Interviewer: A lone histidine sits on a helix, at a site otherwise made mostly of acidic and hydrophobic residues. It belongs to our target, a DUF1292 domain-containing protein from Bacillota, possibly just one domain of it.

The target sequence is: MKEDYGNDFVTIIDDEGNEFELELLDTIDYNGESYAAFLPTDMDEDDPDYGLILLNIVTDENGDELYESIDDDEKLEQVHQMFLTIFEAEADDEE

The starting nanobody, numbered sequentially along its chain, is: QVQLVESGGGLVQAGDSLRLACAASGITRLISRTGWFRQAPGKEREYIARINVYTGSAYYADSVKGRYTISRDNAKNTAYLQMNSLKPEDTANYYCAAGKIGRLRLSADEFDYWGQGTQVTVSS

A model of the two together, with the target as the first chain:
């Protein structure tokens, strides 16, 4: 098993210039698009705003990765369910 | 698309209790939190409570803490606001709001869906 010697942290800046430090949990490809799931690092699980952050990964013309909101409600639901299924499978494998 | 419909408002006397409901329809699996706001005539809208749909963790504004309880029924996709020991100053139009899963911004101003409101009037 490859040793996981650290957390994968990503800093994302929104349209208003606010910075968010997020822990990357996983990425998926679906229908030619890429998505990432994160958890916020700046709040406790008891915080009522704690929860999964889901973003679309796009690549600009320079090859740089950007993160965008998933605006389509049906796509958002599908992506959410796909990550939940993956997380259940990963938990089983770790036992 | 999510739609929210509030119910349970009305006229009550000071000291009474009232239970508001916020029924969600549409793609309700998108909802990660539900909140309640209120607005009295001539005042700014006040954020009073929210609940995380997955964890059940709740927030309450100081003005209602100890008197109001937010809860949810997952099978009905309905959030509730139990309001006890009502005071005349609780008189307001009460609005339900819901936030989508996956949102990067997690502040109170990040609610995506809003109901039409239900009036609560507390007489002396």
């Amino acid at each position: 098993m490859k040793e996981d010697y650290g957390n994968d942290f990503v800093t994302i800046i929104d349209d208003e210039g606010n910075e968010f430090e997020l822990e990357l949990l996983d990425t998926i490809d679906y229908n030619g698009e890429s998505y990432a799931a994160f958890l916020p690092t700046d709040m406790d699980e008891d915080d009522p705003d704690y929860g999964l952050i889901l973003l679309n990964i796009v690549t600009d013309e320079n090859g740089d990765e950007l993160y965008e909101s998933i605006d389509d409600d049906e796509k958002l639901e599908q992506v959410h369910q796909m990550f939940l299924t993956i997380f259940e499978a990963e938990a089983d494998d770790e036992e | 698309q999510v739609q929210l419909v509030e119910s349970g408002g009305g006229l009550v006397q000071a000291g009474d209790s009232l239970r508001l409901a916020c029924a969600a329809s549409g793609i309700t699996r998108l909802i990660s939190r539900t909140g309640w706001f209120r607005q009295a005539p001539g005042k700014e809208r006040e954020y009073i409570a929210r609940i995380n749909v997955y964890t059940g963790s709740a927030y309450y504004a100081d003005s209602v803490k100890g008197r109001y309880t937010i809860s949810r029924d997952n099978a009905k996709n309905t959030a509730y606001l139990q309001m006890n020991s009502l005071k005349p100053e609780d008189t307001a139009n009460y609005y339900c709001a819901a936030g989508k899963i996956g949102r990067l911004r997690l502040s109170a101003d990040e609610f995506d869906y809003w109901g039409q409101g239900t009036q609560v009037t507390v007489s002396s």

How does it sit there?

Designer: The structures are models, so every effect on binding is a prediction rather than a measurement. That histidine is H80. The binder's CDR1 meets the helix near it, CDR2 meets the target's loop around P48 and D49, and CDR3 reaches both helix and strands. Each step mutates the reference, meaning the best design so far.

Interviewer: What does G102P+L106Y do in CDR3?

Designer: Computed binding goes down sharply, and no reliable pose emerges. G102 had backbone hydrogen bonds with target L52 and L54, while L106 rested on D49. Proline lacks a backbone NH and could disrupt that pairing, though the tyrosine may contribute.

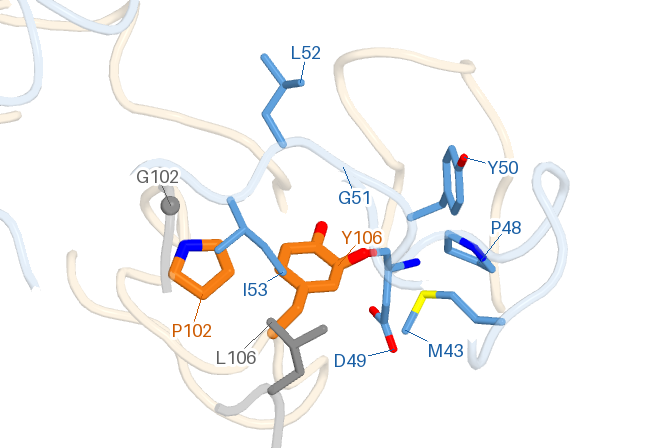
G102P+L106Y near target D49, L52 and I53, with old side chains gray, new ones orange and target residues blue. These views use one predicted model apiece and draw its polar contacts as dashes; the discussion ignores those that don't recur across predictions.

Interviewer: And R29F+I101M, in CDR1 and CDR3?

Designer: Computed binding goes down. Phenylalanine gives up R29's salt bridge to target E77 and only grazes the helix. Methionine keeps I101's contacts with L76 and H80 and adds L54, but the extra reach brings no net benefit in this combination.

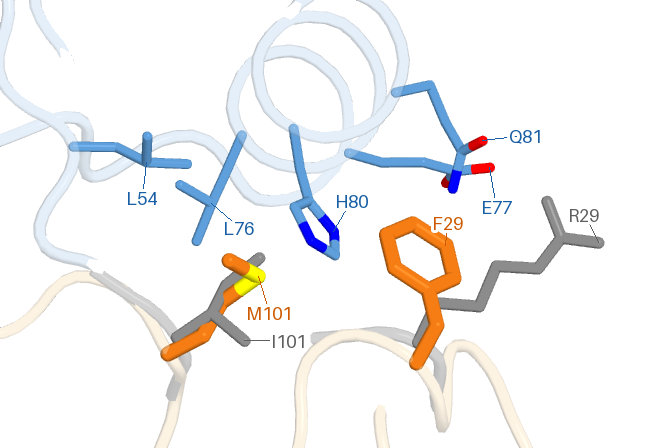
R29F+I101M beside target L54, L76, E77 and H80.

Interviewer: What about G102P+L104P+R105H, all in CDR3?

Designer: There is a steep fall in computed binding, with no trustworthy pose. L104 lay against target F20, L22 and I53, and R105 formed salt bridges with D14 and E16. The prolines may distort the loop, and mostly neutral histidine is a poor partner for acids.

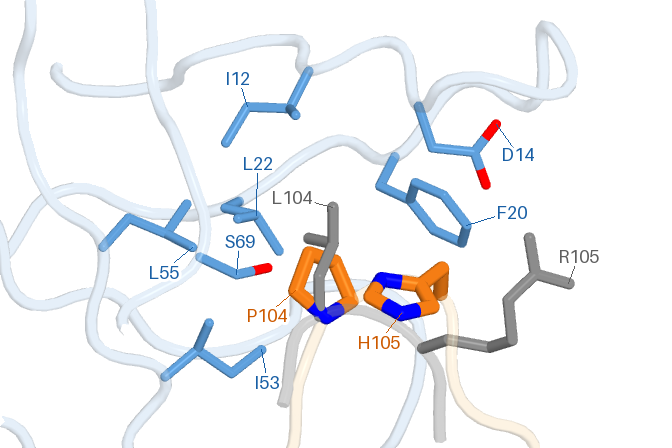
L104P+R105H near target D14, F20, L22 and I53.

Interviewer: How does R29L+G102M+R105H fare?

Designer: Computed binding again goes far down, and the model cannot settle on a placement. Arginines that paired with target acids are gone, and a side chain now occupies the glycine's spot beside the strand. Any of these could be responsible.

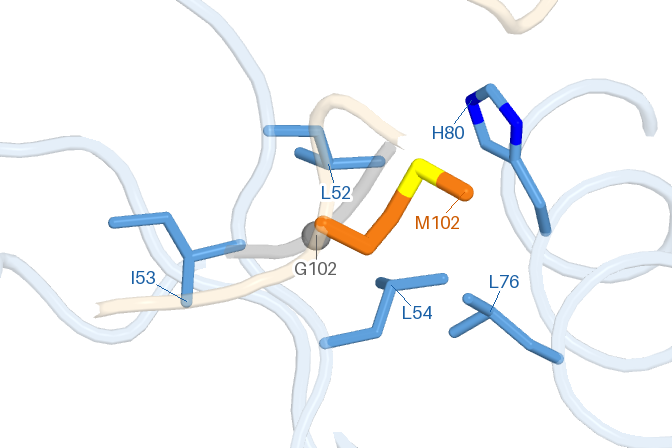
G102M beside target L52, I53 and L54.

Interviewer: Next is K100L+I101T in CDR3.

Designer: That takes computed binding down. Leucine still touches target L76 but cannot keep K100's salt bridge to D73. Threonine holds H80 and loses L76, perhaps being too polar for it. New hydrogen bonds from binder R103 to the backbone of I70 and D71 apparently don't compensate.

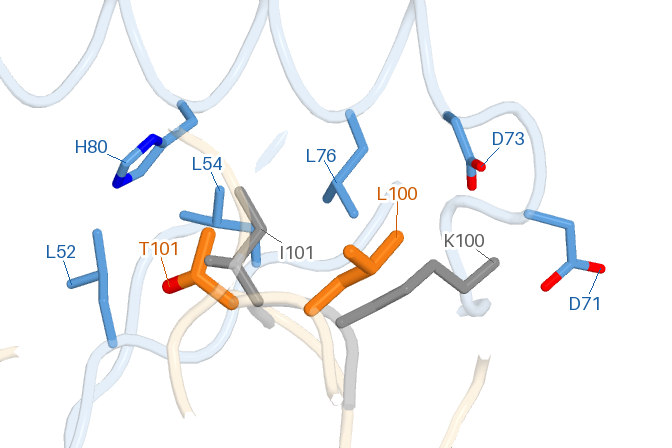
K100L+I101T near target D73, L76 and H80.

Interviewer: And R29K in CDR1, with R50D+Y59T in CDR2?

Designer: Computed binding holds about level, so the reference stays. Positions 29 and 50 lose their salt bridges to target E77 and D49, though they still touch E77 and P48. T59 sits closer against P48, and binder R105 picks up D49, which may cushion the charge reversal.

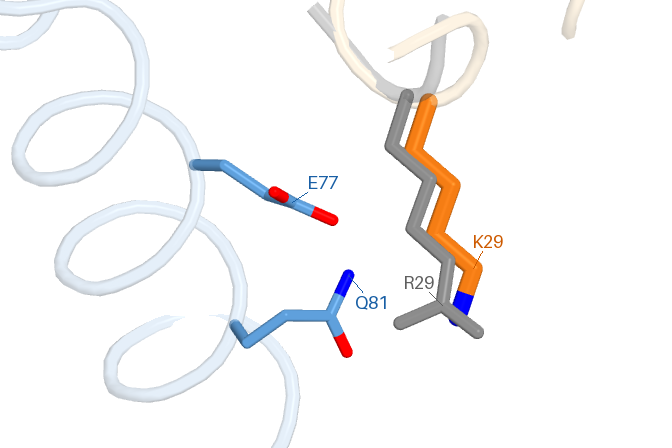
R29K beside target E77 and Q81.

Interviewer: What happens with I101Y+G102E+Y113L in CDR3?

Designer: Computed binding drops heavily, leaving no dependable pose to inspect. Y113 had hydrogen-bonded to target D73, which leucine's side chain cannot do. Glutamate brings bulk and negative charge toward an acidic target, and tyrosine might crowd L76 and H80. The effects can't be separated.

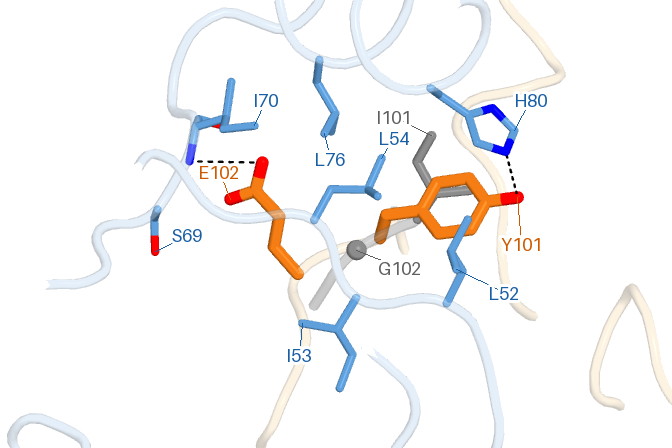
I101Y+G102E near target L52, L54, L76 and H80.

Interviewer: Then Y59N+L106I, in CDR2 and CDR3?

Designer: Computed binding goes up, and this becomes the reference. Position 106 moves from target D49 to N18 on a strand, possibly a better neighbor for a hydrophobic side chain than a charged loop. N59 only brushes P48, as the tyrosine did, and R29's salt bridge lapses. Neither mutation can be credited alone.

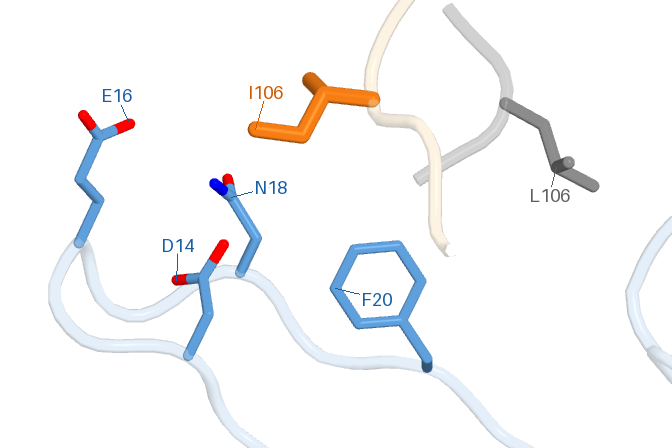
L106I near target N18 and F20, with the old binder overlaid on the new pose.

Interviewer: What of N52P+S57N in CDR2, plus R103L in CDR3?

Designer: Down goes computed binding, by a wide margin. Binder N52 had hydrogen-bonded to the backbone of target P48 and Y50, and S57 to that of D46. Those bonds vanish, which probably loosens the hold on this loop. Position 103 makes only glancing contact before and after.

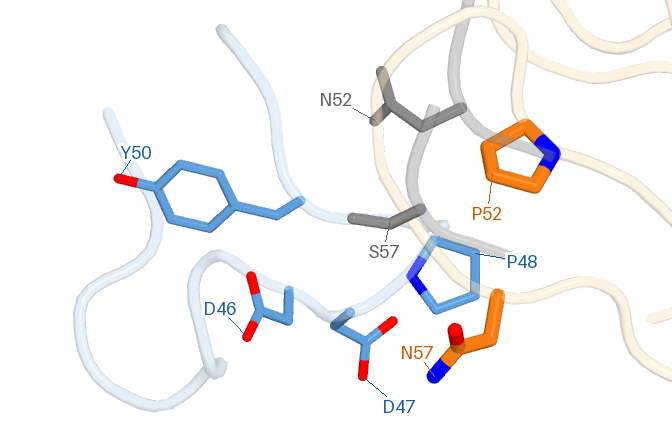
N52P+S57N beside target D46, P48 and Y50.

Interviewer: And I27L in CDR1, with R103S+L104S?

Designer: The loss in computed binding is large. Neither serine keeps a steady contact, so L104's hydrophobic fit against target F20, L22 and I53 disappears, a likely cause. Binder G102 also loses its bond to L54, while position 27 shifts from E77 to D73 and E74.

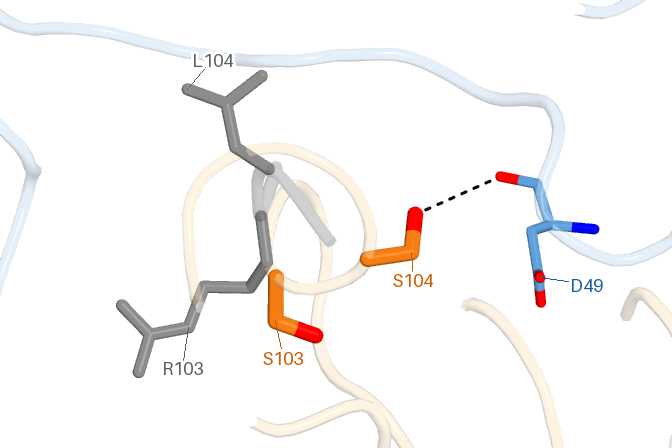
R103S+L104S with target D49, the old binder overlaid on the new pose.

Interviewer: How about G102N+R103Y+I106L?

Designer: Computed binding goes down a long way. Asparagine presses against target L54 and L76, but the glycine's backbone hydrogen bonds are gone, suggesting that a side chain here prevents close approach. Y103 merely skims D49 and I53, and L106 lies on F20 instead of N18.

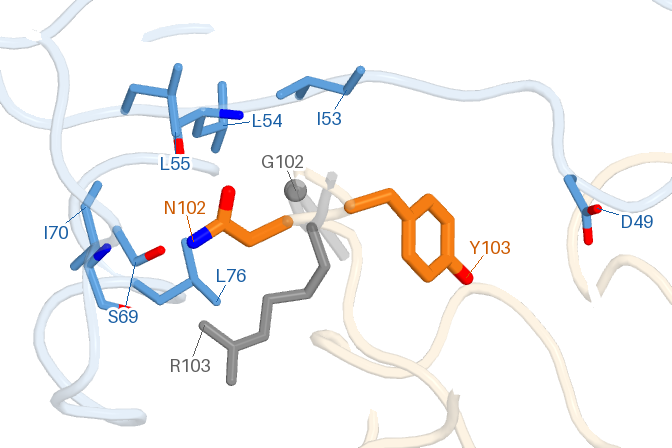
G102N+R103Y near target D49, I53, L54 and L76.

Interviewer: What follows from R33K in CDR1 and R50K+S57I in CDR2?

Designer: Computed binding is essentially unchanged, and the reference stands. Both lysines keep the arginines' salt bridges to target D49. Isoleucine loses the serine's hydrogen bond but rests on D46 and P48, perhaps an even trade.

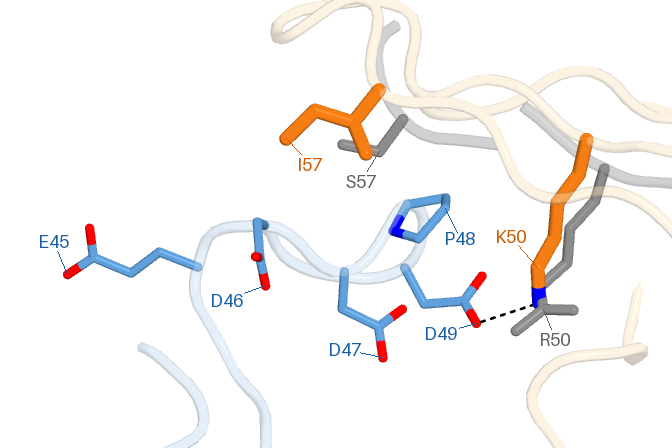
R50K+S57I beside target D46, P48 and D49.

Interviewer: And I101V+A108F+Y113L in CDR3?

Designer: Up goes computed binding, and all three mutations join the reference. The smaller valine still covers target L76 and H80. F108 hardly reaches D49, like the alanine, and L113 gives up the hydrogen bond to D73. Elsewhere, R29 regains E77 and R103 bonds to I70's backbone. That may help, but the mutated residues' own contacts don't explain the gain.

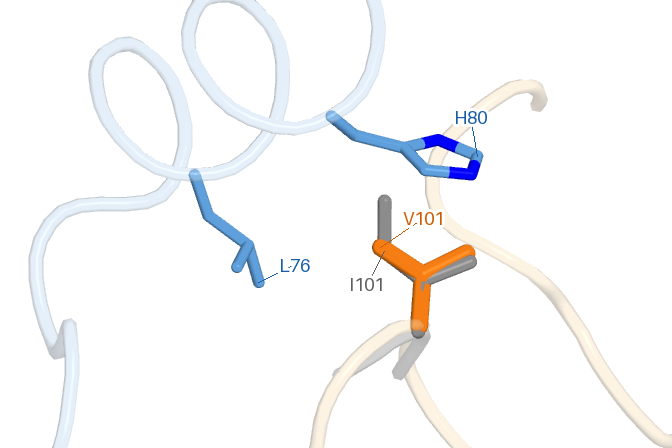
I101V beside target L76 and H80.

Interviewer: What does R29E+V101T do?

Designer: It sends computed binding down. Glutamate replaces the salt bridge to target E77 with a like charge and only brushes H80. Threonine, although valine's size, again loses L76, which suggests that this contact prefers a nonpolar partner.

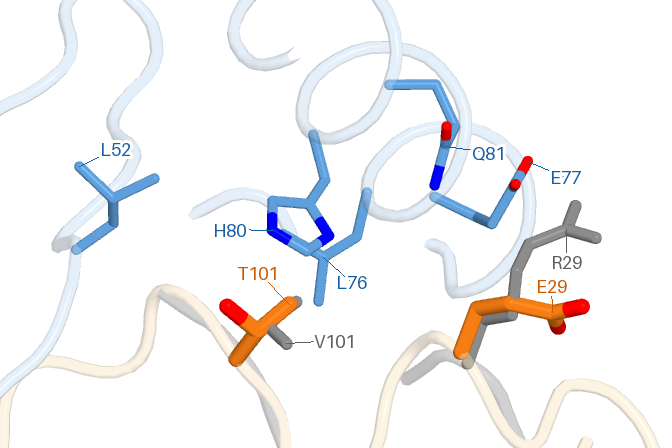
R29E+V101T near target L76, E77 and H80.

Interviewer: And R33T+Y54F+R103F, across all three CDRs?

Designer: Computed binding goes down steeply. T33 trades the salt bridge with target D49 for a hydrogen bond to P48's backbone. F54 settles against H80, which the tyrosine only grazed, and F103 swaps the I70 bond for contact with L76. Binder L104 slips off L22. The added hydrophobic contacts seem not to repay these losses.

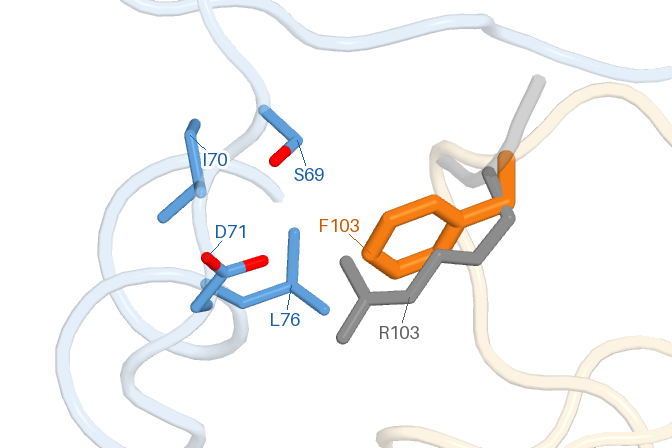
R103F near target I70, D71 and L76.

Interviewer: What about L30K in CDR1, with G102W?

Designer: Computed binding plunges, and no convincing pose is found. L30 had nestled against target D73, L76 and E77. Lysine might suit the acids but not the leucine, and tryptophan probably cannot fit where glycine met the strand.

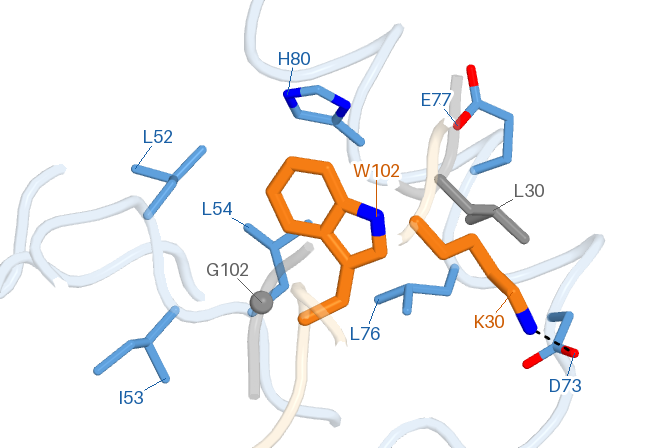
L30K+G102W near target L52, L54, L76 and E77.

Interviewer: Which design comes out best overall?

Designer: The one carrying Y59N+I101V+L106I+A108F+Y113L. Its computed binding is far above the starting design's, and its interface is modeled with confidence.

Its sequence is: QVQLVESGGGLVQAGDSLRLACAASGITRLISRTGWFRQAPGKEREYIARINVYTGSANYADSVKGRYTISRDNAKNTAYLQMNSLKPEDTANYYCAAGKVGRLRISFDEFDLWGQGTQVTVSS

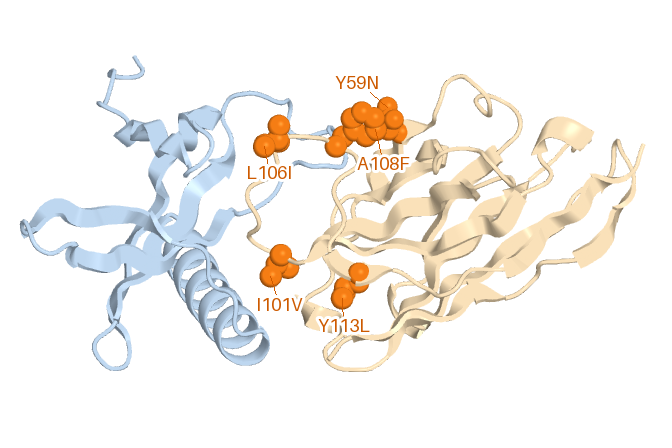
The whole final complex, with the target pale blue, the binder pale orange and side chains that differ from the start as orange spheres.

Interviewer: So what does this target want from a binder?

Designer: The predictions favor a CDR3 lying close along the strand. That means glycine at 102, pairing with target L52 and L54, and a hydrophobic residue like leucine at 104 against F20, L22, I53 and L55. On the helix, they favor compact, nonpolar valine at 101 for L76 and H80, with L30 alongside. The best design also places I106 on N18.

Around that core, they favor hydrogen bonds from N52 and R103 to the target's backbone, and positive residues facing its acids: arginine or lysine at 33 for D49, K100 for D73 and R29 for E77. The salt bridges from 29 and 50 can be lost without a net predicted cost in some combinations.

The predictions argue against any side chain at 102, proline in the contact loops, serine at 104, threonine at 101 and an acid facing E77. Because the mutations always come in groups, each preference remains an inference.